The target was the plasmid stabilization system protein ParE from Gracilimonas.

Target sequence: MDDHNFSVRLTEESKENYQQIKTYLISEFGVQVFNFFSEKFLGSLSLISVNPHLFPVFDKAKNIHKAVIRKEVSIFYEINEKENEVIILSIFDNRKDTPDF

Starting binder sequence: QVHYSFGEAAYAASLLTEEQRNEVINAFRDKFDEEQLENFKKLAEQYENGEISKRSLGFGIVGLAGMALDDESYEEFKRLVVKVAARNQ

Modelled complex:
């Protein structure tokens, strides 16, 4: 029984980011490649939920963390300790989208 | 080749002993960098300290592997987890 798991919420921006990655992967590589990505993404969210502090701080002032899937996709998130919530801010394909932070 | 879902592999991973977890991770040791290996150790410590459940440990092991490994190696990792967990039957 989990003692302290954070809820995970995607912003509207991160939902749009995810949809763009889905469309890109399906169109370029097919649905099975997207299915592999989707499974890894779900696993990453589960891990962040259990241990949001595991991954390094990306922006100290805003408490933004960065988790990277196979050096190709970055998940940027904020930890709201008060609400026991992780907020997924952005999801970037590092090879296609270059984040401006 | 059998494909296991994240959930199936995570459940199987929750059944592993400490020795078995180390066996599975070490089978892919050359594919993990130092930070990734340290994350496995931190996760195991959290479980041993009672900070996370056995189920969460299983999710974390498979999640960390999926974040680190290429697609082929990740599928092999999940298959090995299931195989090793089956020894406990």
């Amino acid at each position: 029984m989990d003692d302290h798991n954070f809820s995970v919420r995607l912003t509207e921006e991160s939902k749009e980011n995810y949809q763009q990655i889905k469309t890109y992967l399906i169109s370029e590589f097919g649905v099975q490649v997207f299915n592999f990505f989707s499974e890894k993404f779900l696993g990453s969210l589960s891990l962040i939920s259990v241990n949001p502090h595991l991954f390094p701080v990306f922006d100290k002032a805003k408490n933004i963390h960065k988790a990277v899937i196979r050096k190709e996709v970055s998940i940027f998130y904020e930890i709201n300790e008060k609400e026991n919530e992780v907020i997924i801010l952005s999801i970037f394909d590092n090879r296609k989208d270059t984040p401006d932070f | 080749q059998v494909h296991y879902s994240f959930g199936e592999a995570a459940y199987a991973a929750s059944l592993l002993t400490e020795e078995q977890r180390n066996e599975v991770i070490n089978a892919f040791r050359d594919k993990f960098d130092e930070e990734q290996l340290e994350n496995f150790k931190k996760l195991a410590e959290q479980y041993e300290n009672g900070e996370i459940s056995k189920r969460s440990l299983g999710f974390g092991i498979v999640g960390l592997a999926g974040m680190a490994l290429d697609d082929e190696s990740y599928e092999e990792f999940k298959r090995l987890v299931v195989k090793v967990a089956a020894r406990n039957q």

All structures, and all effects of mutations on binding, were computed rather than measured.

The first variant combined Q46L in the binder's helix 3 with S56G in helix 4. Q46 had hydrogen-bonded to target N51, and S56 had rested against target V50. The pair was predicted to destabilize the complex. No reliable binding mode emerged, so the cause was uncertain, although leucine cannot make that hydrogen bond and glycine tends to weaken helices. The starting design remained the reference, the best design so far, on which each variant was built and against which it was judged.

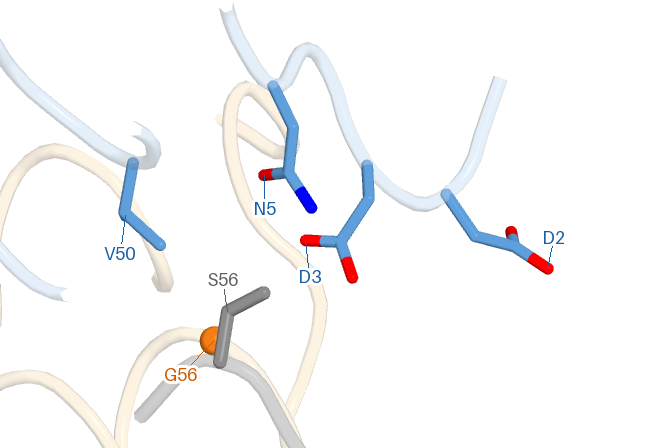
S56G near target D3, N5 and V50, with the old side chain in gray, the new one in orange and target residues in blue. In every panel, a dashed line is a polar contact in that particular model; only those that persist from model to model count as bonds in the text.

F6W in helix 1 was paired with Q46S. F6 had lain against target E39, G43 and S46, while Q46 bonded to target N51. Predicted binding was unchanged, and neither mutation was kept. Tryptophan still covered E39 and S46, but serine scarcely reached N51, suggesting that the glutamine's hydrogen bond was dispensable.

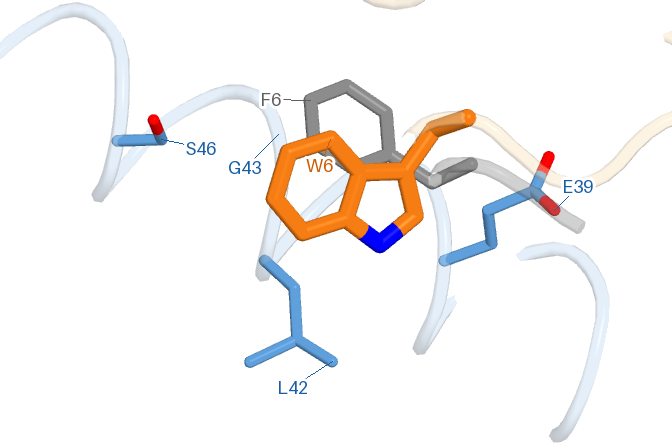
F6W beside target E39, L42, G43 and S46.

L69D placed a charge in the loop after helix 4, where the leucine's backbone had hydrogen-bonded to target K40. It was predicted to be harmless but was not adopted. The aspartate formed a salt bridge with target K71 while the bond to K40 disappeared, perhaps an even exchange.

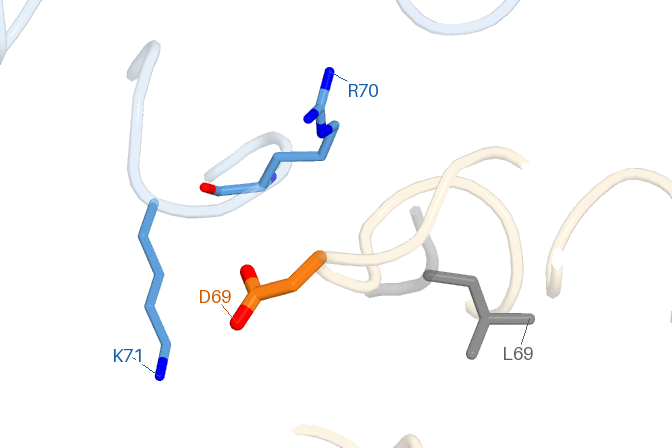
L69D near target R70 and K71, with the old binder superimposed on the new pose.

M67K and L69I were made together. M67, in helix 4, had nestled against target S44, F55 and A67 and shared a backbone hydrogen bond with target R70, while L69 bonded to target K40. Predicted binding was reduced, and the variant was discarded. It could not be placed on the target with confidence. Putting charged lysine in a largely nonpolar site was a plausible cause, though the isoleucine might also have contributed.

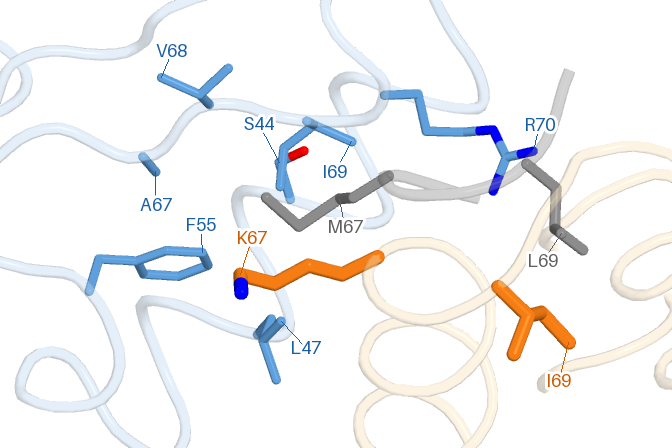
M67K and L69I with target S44, F55, A67 and R70.

S56R lengthened the helix 4 side chain that had touched target V50. The variant was level with the reference by the score and did not replace it. Arginine kept the V50 contact, formed a salt bridge with target D3, and hydrogen-bonded to target N5 and the backbone of D3 and H4. The cost of ordering a long side chain against a chain terminus may have offset these additions.

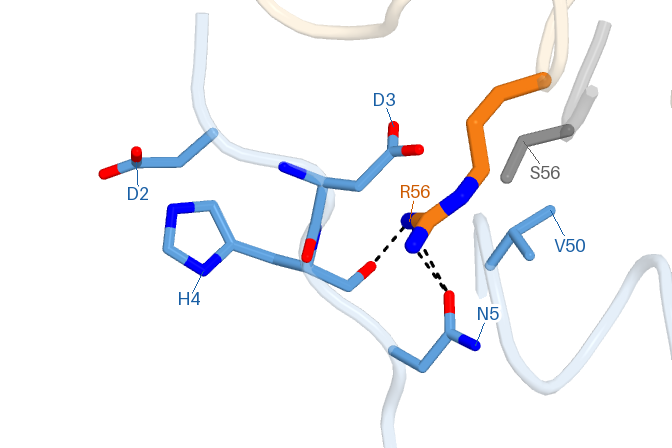
S56R among target D3, H4, N5 and V50.

I61V in helix 4 accompanied D70A in the following loop. I61 had made no consistent target contact, and D70 had only grazed target K40 and R70. The pair was predicted to stabilize the complex greatly, and this variant became the reference. Neither new side chain gained contacts, but binder F6 now met target L42 and binder L43 met target L54. A subtle adjustment of the binder's fold was possible, but the contacts did not explain so large a gain or assign it to either mutation.

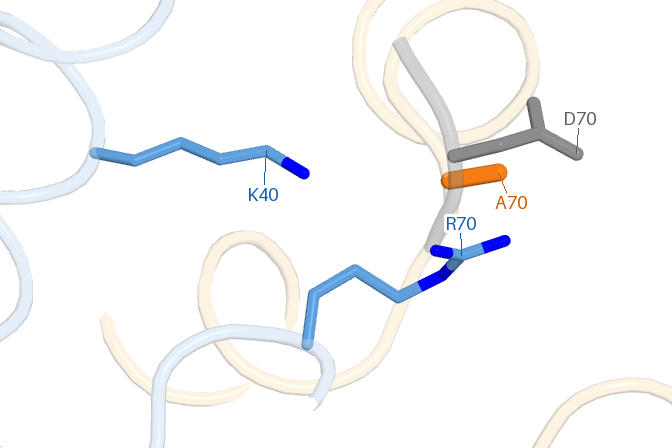
D70A near target K40 and R70.

Next, F59L in helix 4 was combined with the reversion A70D. F59 had lightly touched target S46, and A70 had skirted target K40 and R70. Predicted binding was sharply reduced, so the reference stood. L59 only brushed target V50, and D70 remained peripheral. Binder F6, L43 and Q46 lost packing against the target, although L64 and M67 gained some. Either mutation could have shifted how the helices sat.

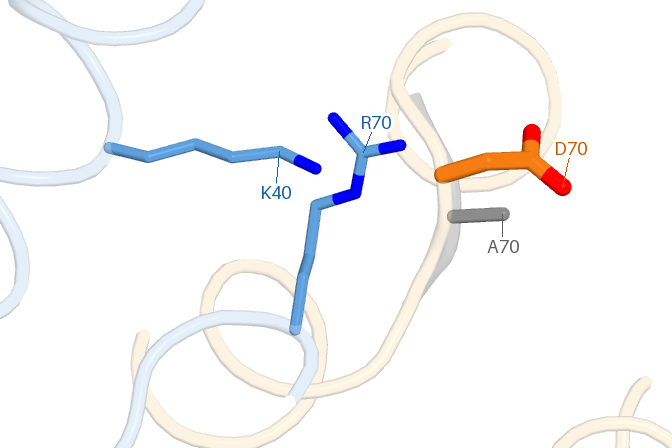
A70D near target K40 and R70.

E35A shortened a helix 3 residue that had just reached target L54. The mutation was predicted to be neutral and was left out. Alanine made no lasting target contact, consistent with a position outside the working interface.

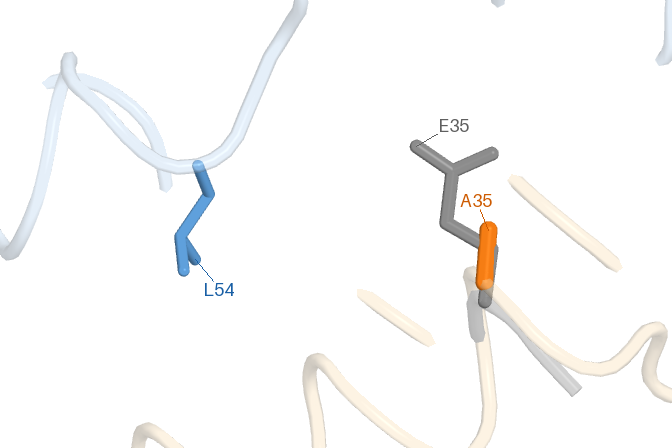
E35A beside target L54.

F6L removed the aromatic ring that had covered target L42, G43 and S46. Predicted binding stayed about the same, and phenylalanine was retained. Leucine contacted target E39, L42 and G43, and binder Y74 gained a hydrogen bond to E39. Together with the tryptophan variant, this suggested that several sizeable hydrophobic side chains could serve here.

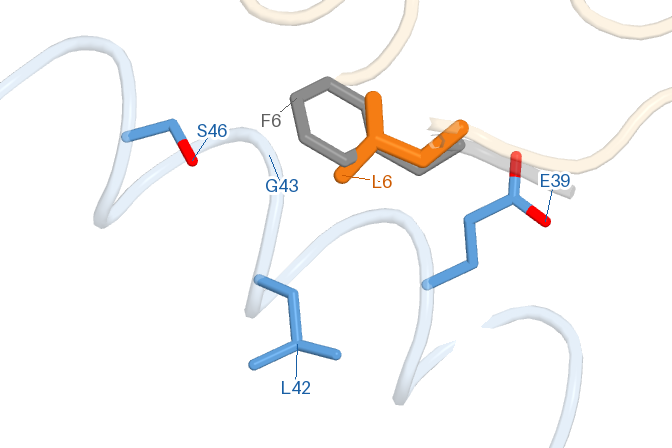
F6L against target E39, L42, G43 and S46.

L43M in helix 3 was tested with Y74F in helix 5. L43 had contacted target L47 and L54, and Y74 had leaned on target K40. The combination was predicted to be very harmful and was rejected. Methionine kept only L47, whereas phenylalanine still met K40. Binder F6 also lost target L42 and S46. A poorer fit to the target's leucines may have mattered, but the missing tyrosine hydroxyl could not be excluded.

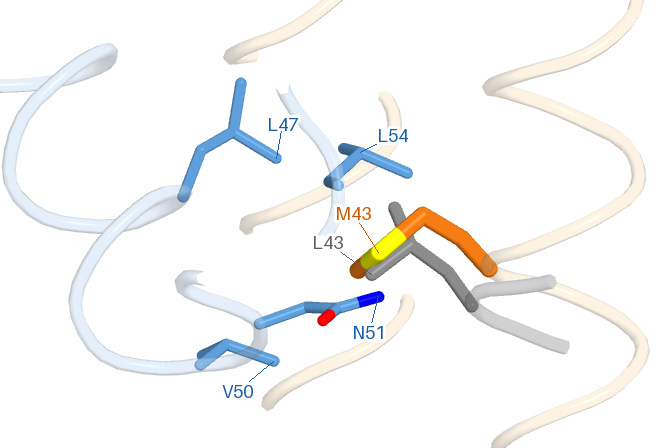
L43M among target L47, V50, N51 and L54.

G7L in helix 1 and K78R in helix 5 altered residues with no persistent target contact in the reference. Predicted binding was improved, and both were carried forward. R78 formed a salt bridge with target E39, while L7 made no steady contact. Binder F59 and L64 gained packing on target V50 and L54, respectively, though other contacts lapsed. The salt bridge, a firmer helix after the removal of glycine, or both could have been responsible.

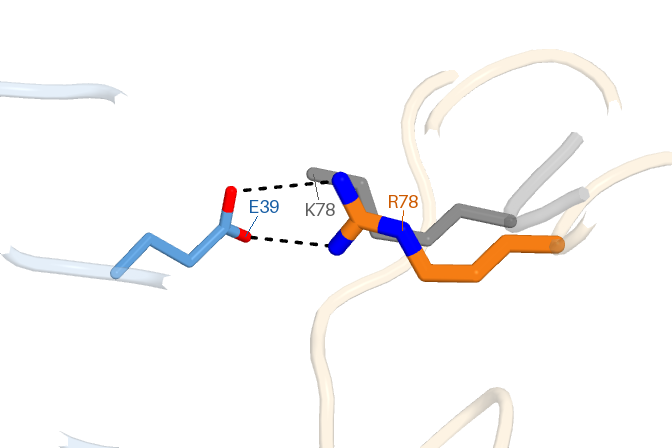
K78R beside target E39.

F59L was then made alone, at a point when the phenylalanine lay against target S46 and V50. This variant was far inferior by the score and was dropped. Leucine hardly reached S46, and binder L64 lost target L54 and F55. The ring apparently filled space that leucine could not, and may have helped position helix 4. F59L could therefore have accounted for the earlier decline without A70D.

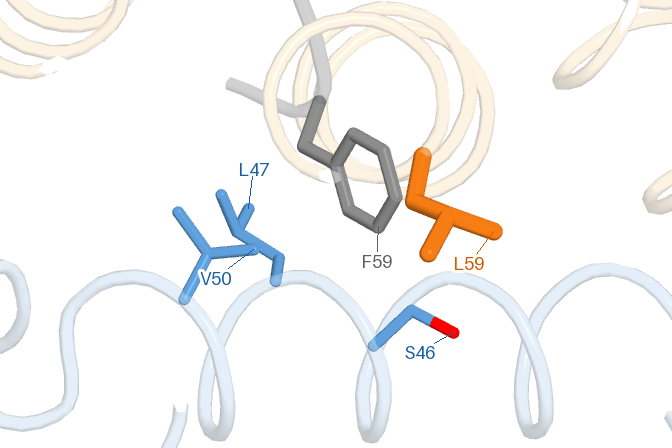
F59L near target S46, L47 and V50.

S5R, just before helix 1, was joined by G66W in helix 4. S5 had brushed target E39, and the G66 backbone had hydrogen-bonded to target K40. The mutations were predicted to be harmful and were not kept. R5 found no stable partner. W66 preserved the backbone bond and spread over target E39, K40 and G43, while binder F6 lost target G43 and S46. The tryptophan may have crowded out an existing contact.

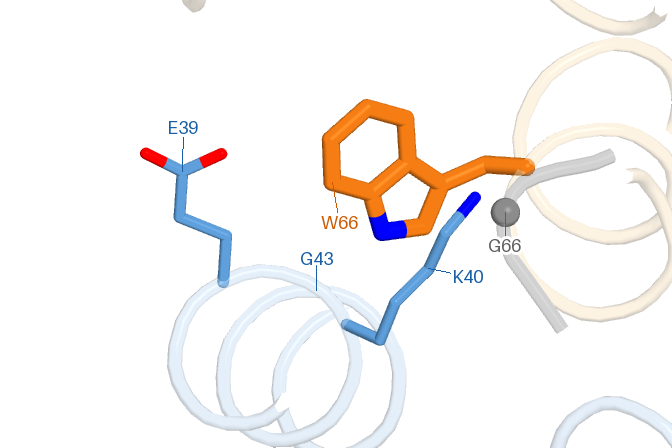
G66W against target E39, K40 and G43.

G60A added a methyl group in helix 4, where glycine had made glancing contact with target L47. Superior by the score, this variant became the new reference. Alanine packed against target V50, and binder F6 regained target E39 and L42, although some contacts, including that of binder F59 with V50, were lost. The methyl probably filled a small gap and may also have steadied the helix.

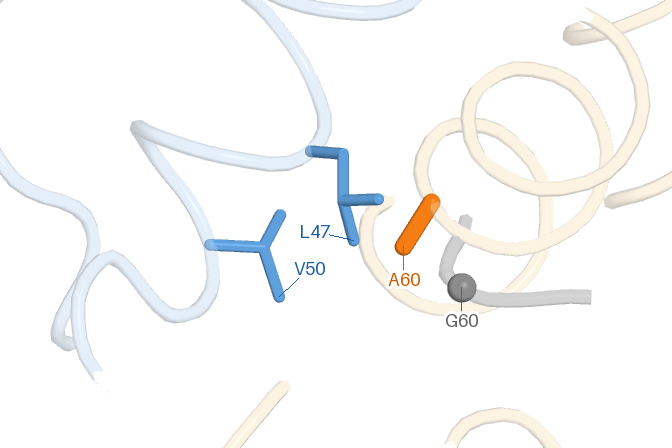
G60A beside target L47 and V50.

R78H replaced the helix 5 arginine, which by now only grazed target E39. Predicted binding was unaffected, and arginine stayed. Histidine touched E39 just as lightly, implying that this reference did not depend on a salt bridge there.

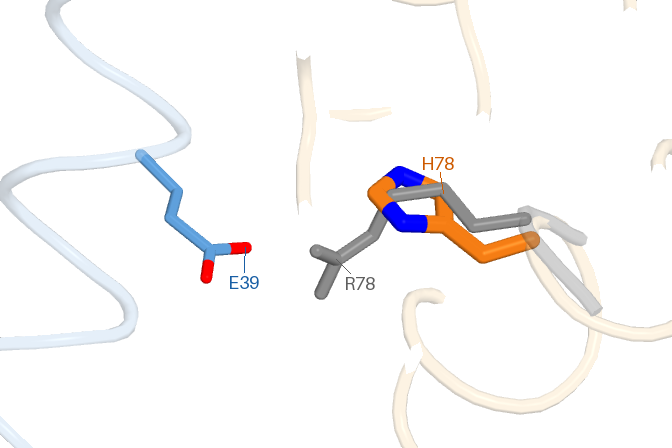
R78H near target E39.

F6T put a small polar residue in place of the ring spanning target E39, L42, G43 and S46. It was predicted to destabilize the complex and was discarded. Threonine added hydrogen bonds to E39 but lost the rest of that surface. Since leucine and tryptophan had been tolerated, hydrophobic coverage seemed to matter more here than polar bonds.

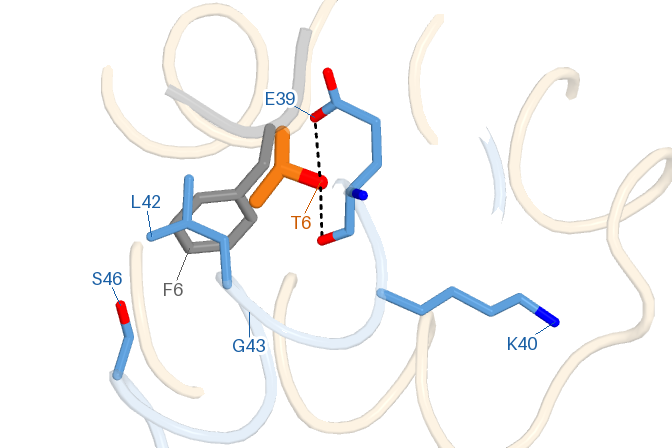
F6T with target E39, L42, G43 and S46.

S56N was combined with E75V in helix 5. In the reference, S56 hydrogen-bonded to target D3 and N5, and E75 rested on target F36. The pair was predicted to be harmless, leaving the reference in place. Asparagine bonded to D3 and touched target V50, while valine maintained the F36 contact. Both positions appeared to accept substitutes that did similar work.

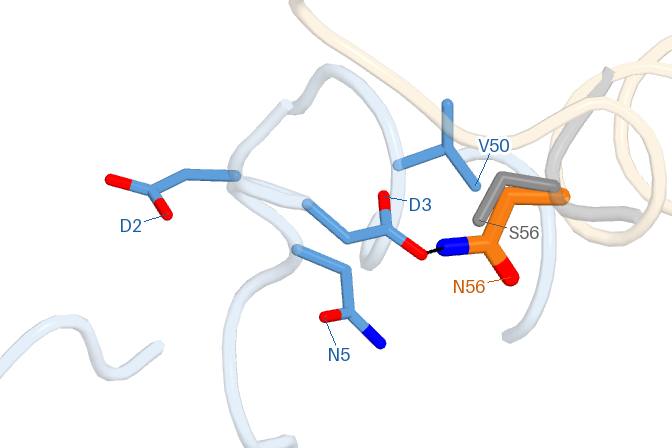
S56N among target D3, N5 and V50.

S53H, in the loop before helix 4, was paired with G63T within that helix. S53 had hydrogen-bonded to target D3 through both backbone and side chain, and G63 had lain just within reach of target G43 and L47. Predicted binding was greatly reduced, and neither mutation was retained. Histidine contacted target M1, D2 and D3 but lost the side-chain bond to D3. Threonine pressed against G43 and L47, while binder F6 lost target L42 and G43. Added bulk at position 63 may have wedged the helices apart, though the two effects were not separated.

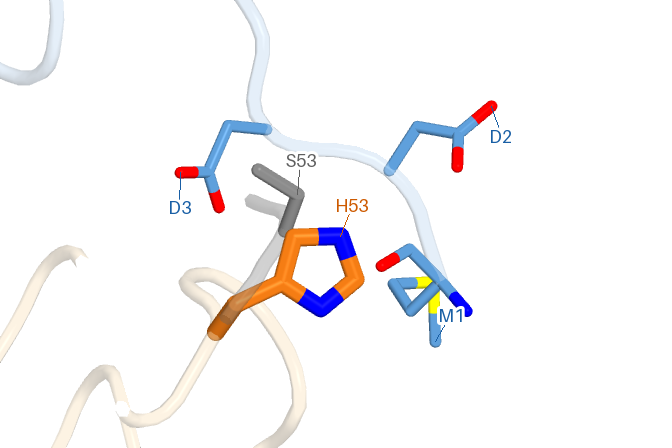
S53H beside target M1, D2 and D3.

D71Y replaced a helix 5 aspartate that had touched target F36 and formed a salt bridge with target K40. The variant was comparable to the reference by the score and was not adopted. Tyrosine contacted target F36, F37, K40 and the terminal stretch from P99 to F101, and hydrogen-bonded to target E72. The broader contact may merely have compensated for the lost salt bridge.

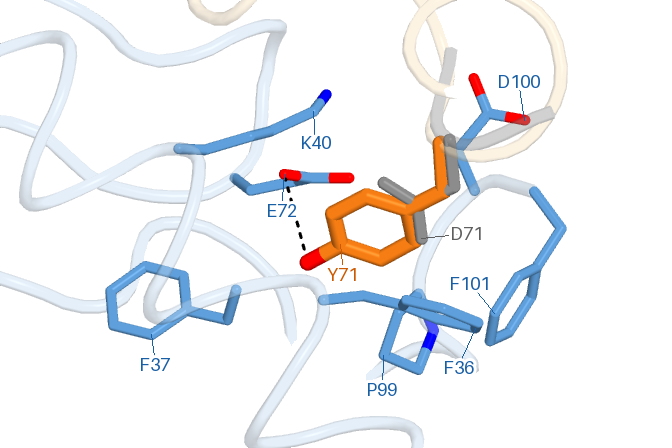
D71Y among target F36, F37, K40, E72 and P99 to F101.

The best design overall carried G7L, G60A, I61V, D70A and K78R, and its predicted binding was much improved over the start, with a confidently modelled interface.

Final binder sequence: QVHYSFLEAAYAASLLTEEQRNEVINAFRDKFDEEQLENFKKLAEQYENGEISKRSLGFAVVGLAGMALADESYEEFRRLVVKVAARNQ

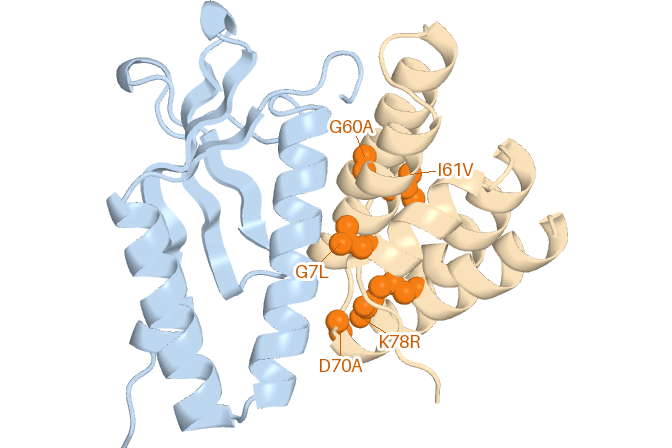
The final complex, with the target in pale blue, the binder in pale orange and side chains that differ from the start as orange spheres.

The predictions favored a binder that laid closely fitting nonpolar side chains along the target helix from E39 to V50 and onto L54 and F55. Binder position 6 needed a sizeable hydrophobic residue, position 59 strongly preferred phenylalanine to leucine, and position 60 preferred alanine to glycine. Binder L43 covered target L47 and L54, and binder M67 sat against target S44, F55, A67 and I69. Both seemed worth preserving, although each was changed only alongside another mutation. Likewise, binder V61 with A70, and L7 with R78, were supported only as pairs.

Around this core, the modelled binder made polar contacts from S53 and S56 to target D3, from Q46 to target N51, and from D71 and the backbone of G66 and L69 to target K40. Several of these positions tolerated substitution, but extra contacts there did not improve predicted binding. The predictions argued against a small polar residue at binder position 6 and, less conclusively, against a charge at 67 or added bulk at glycines 63 and 66, where the binder approached the target helix closely.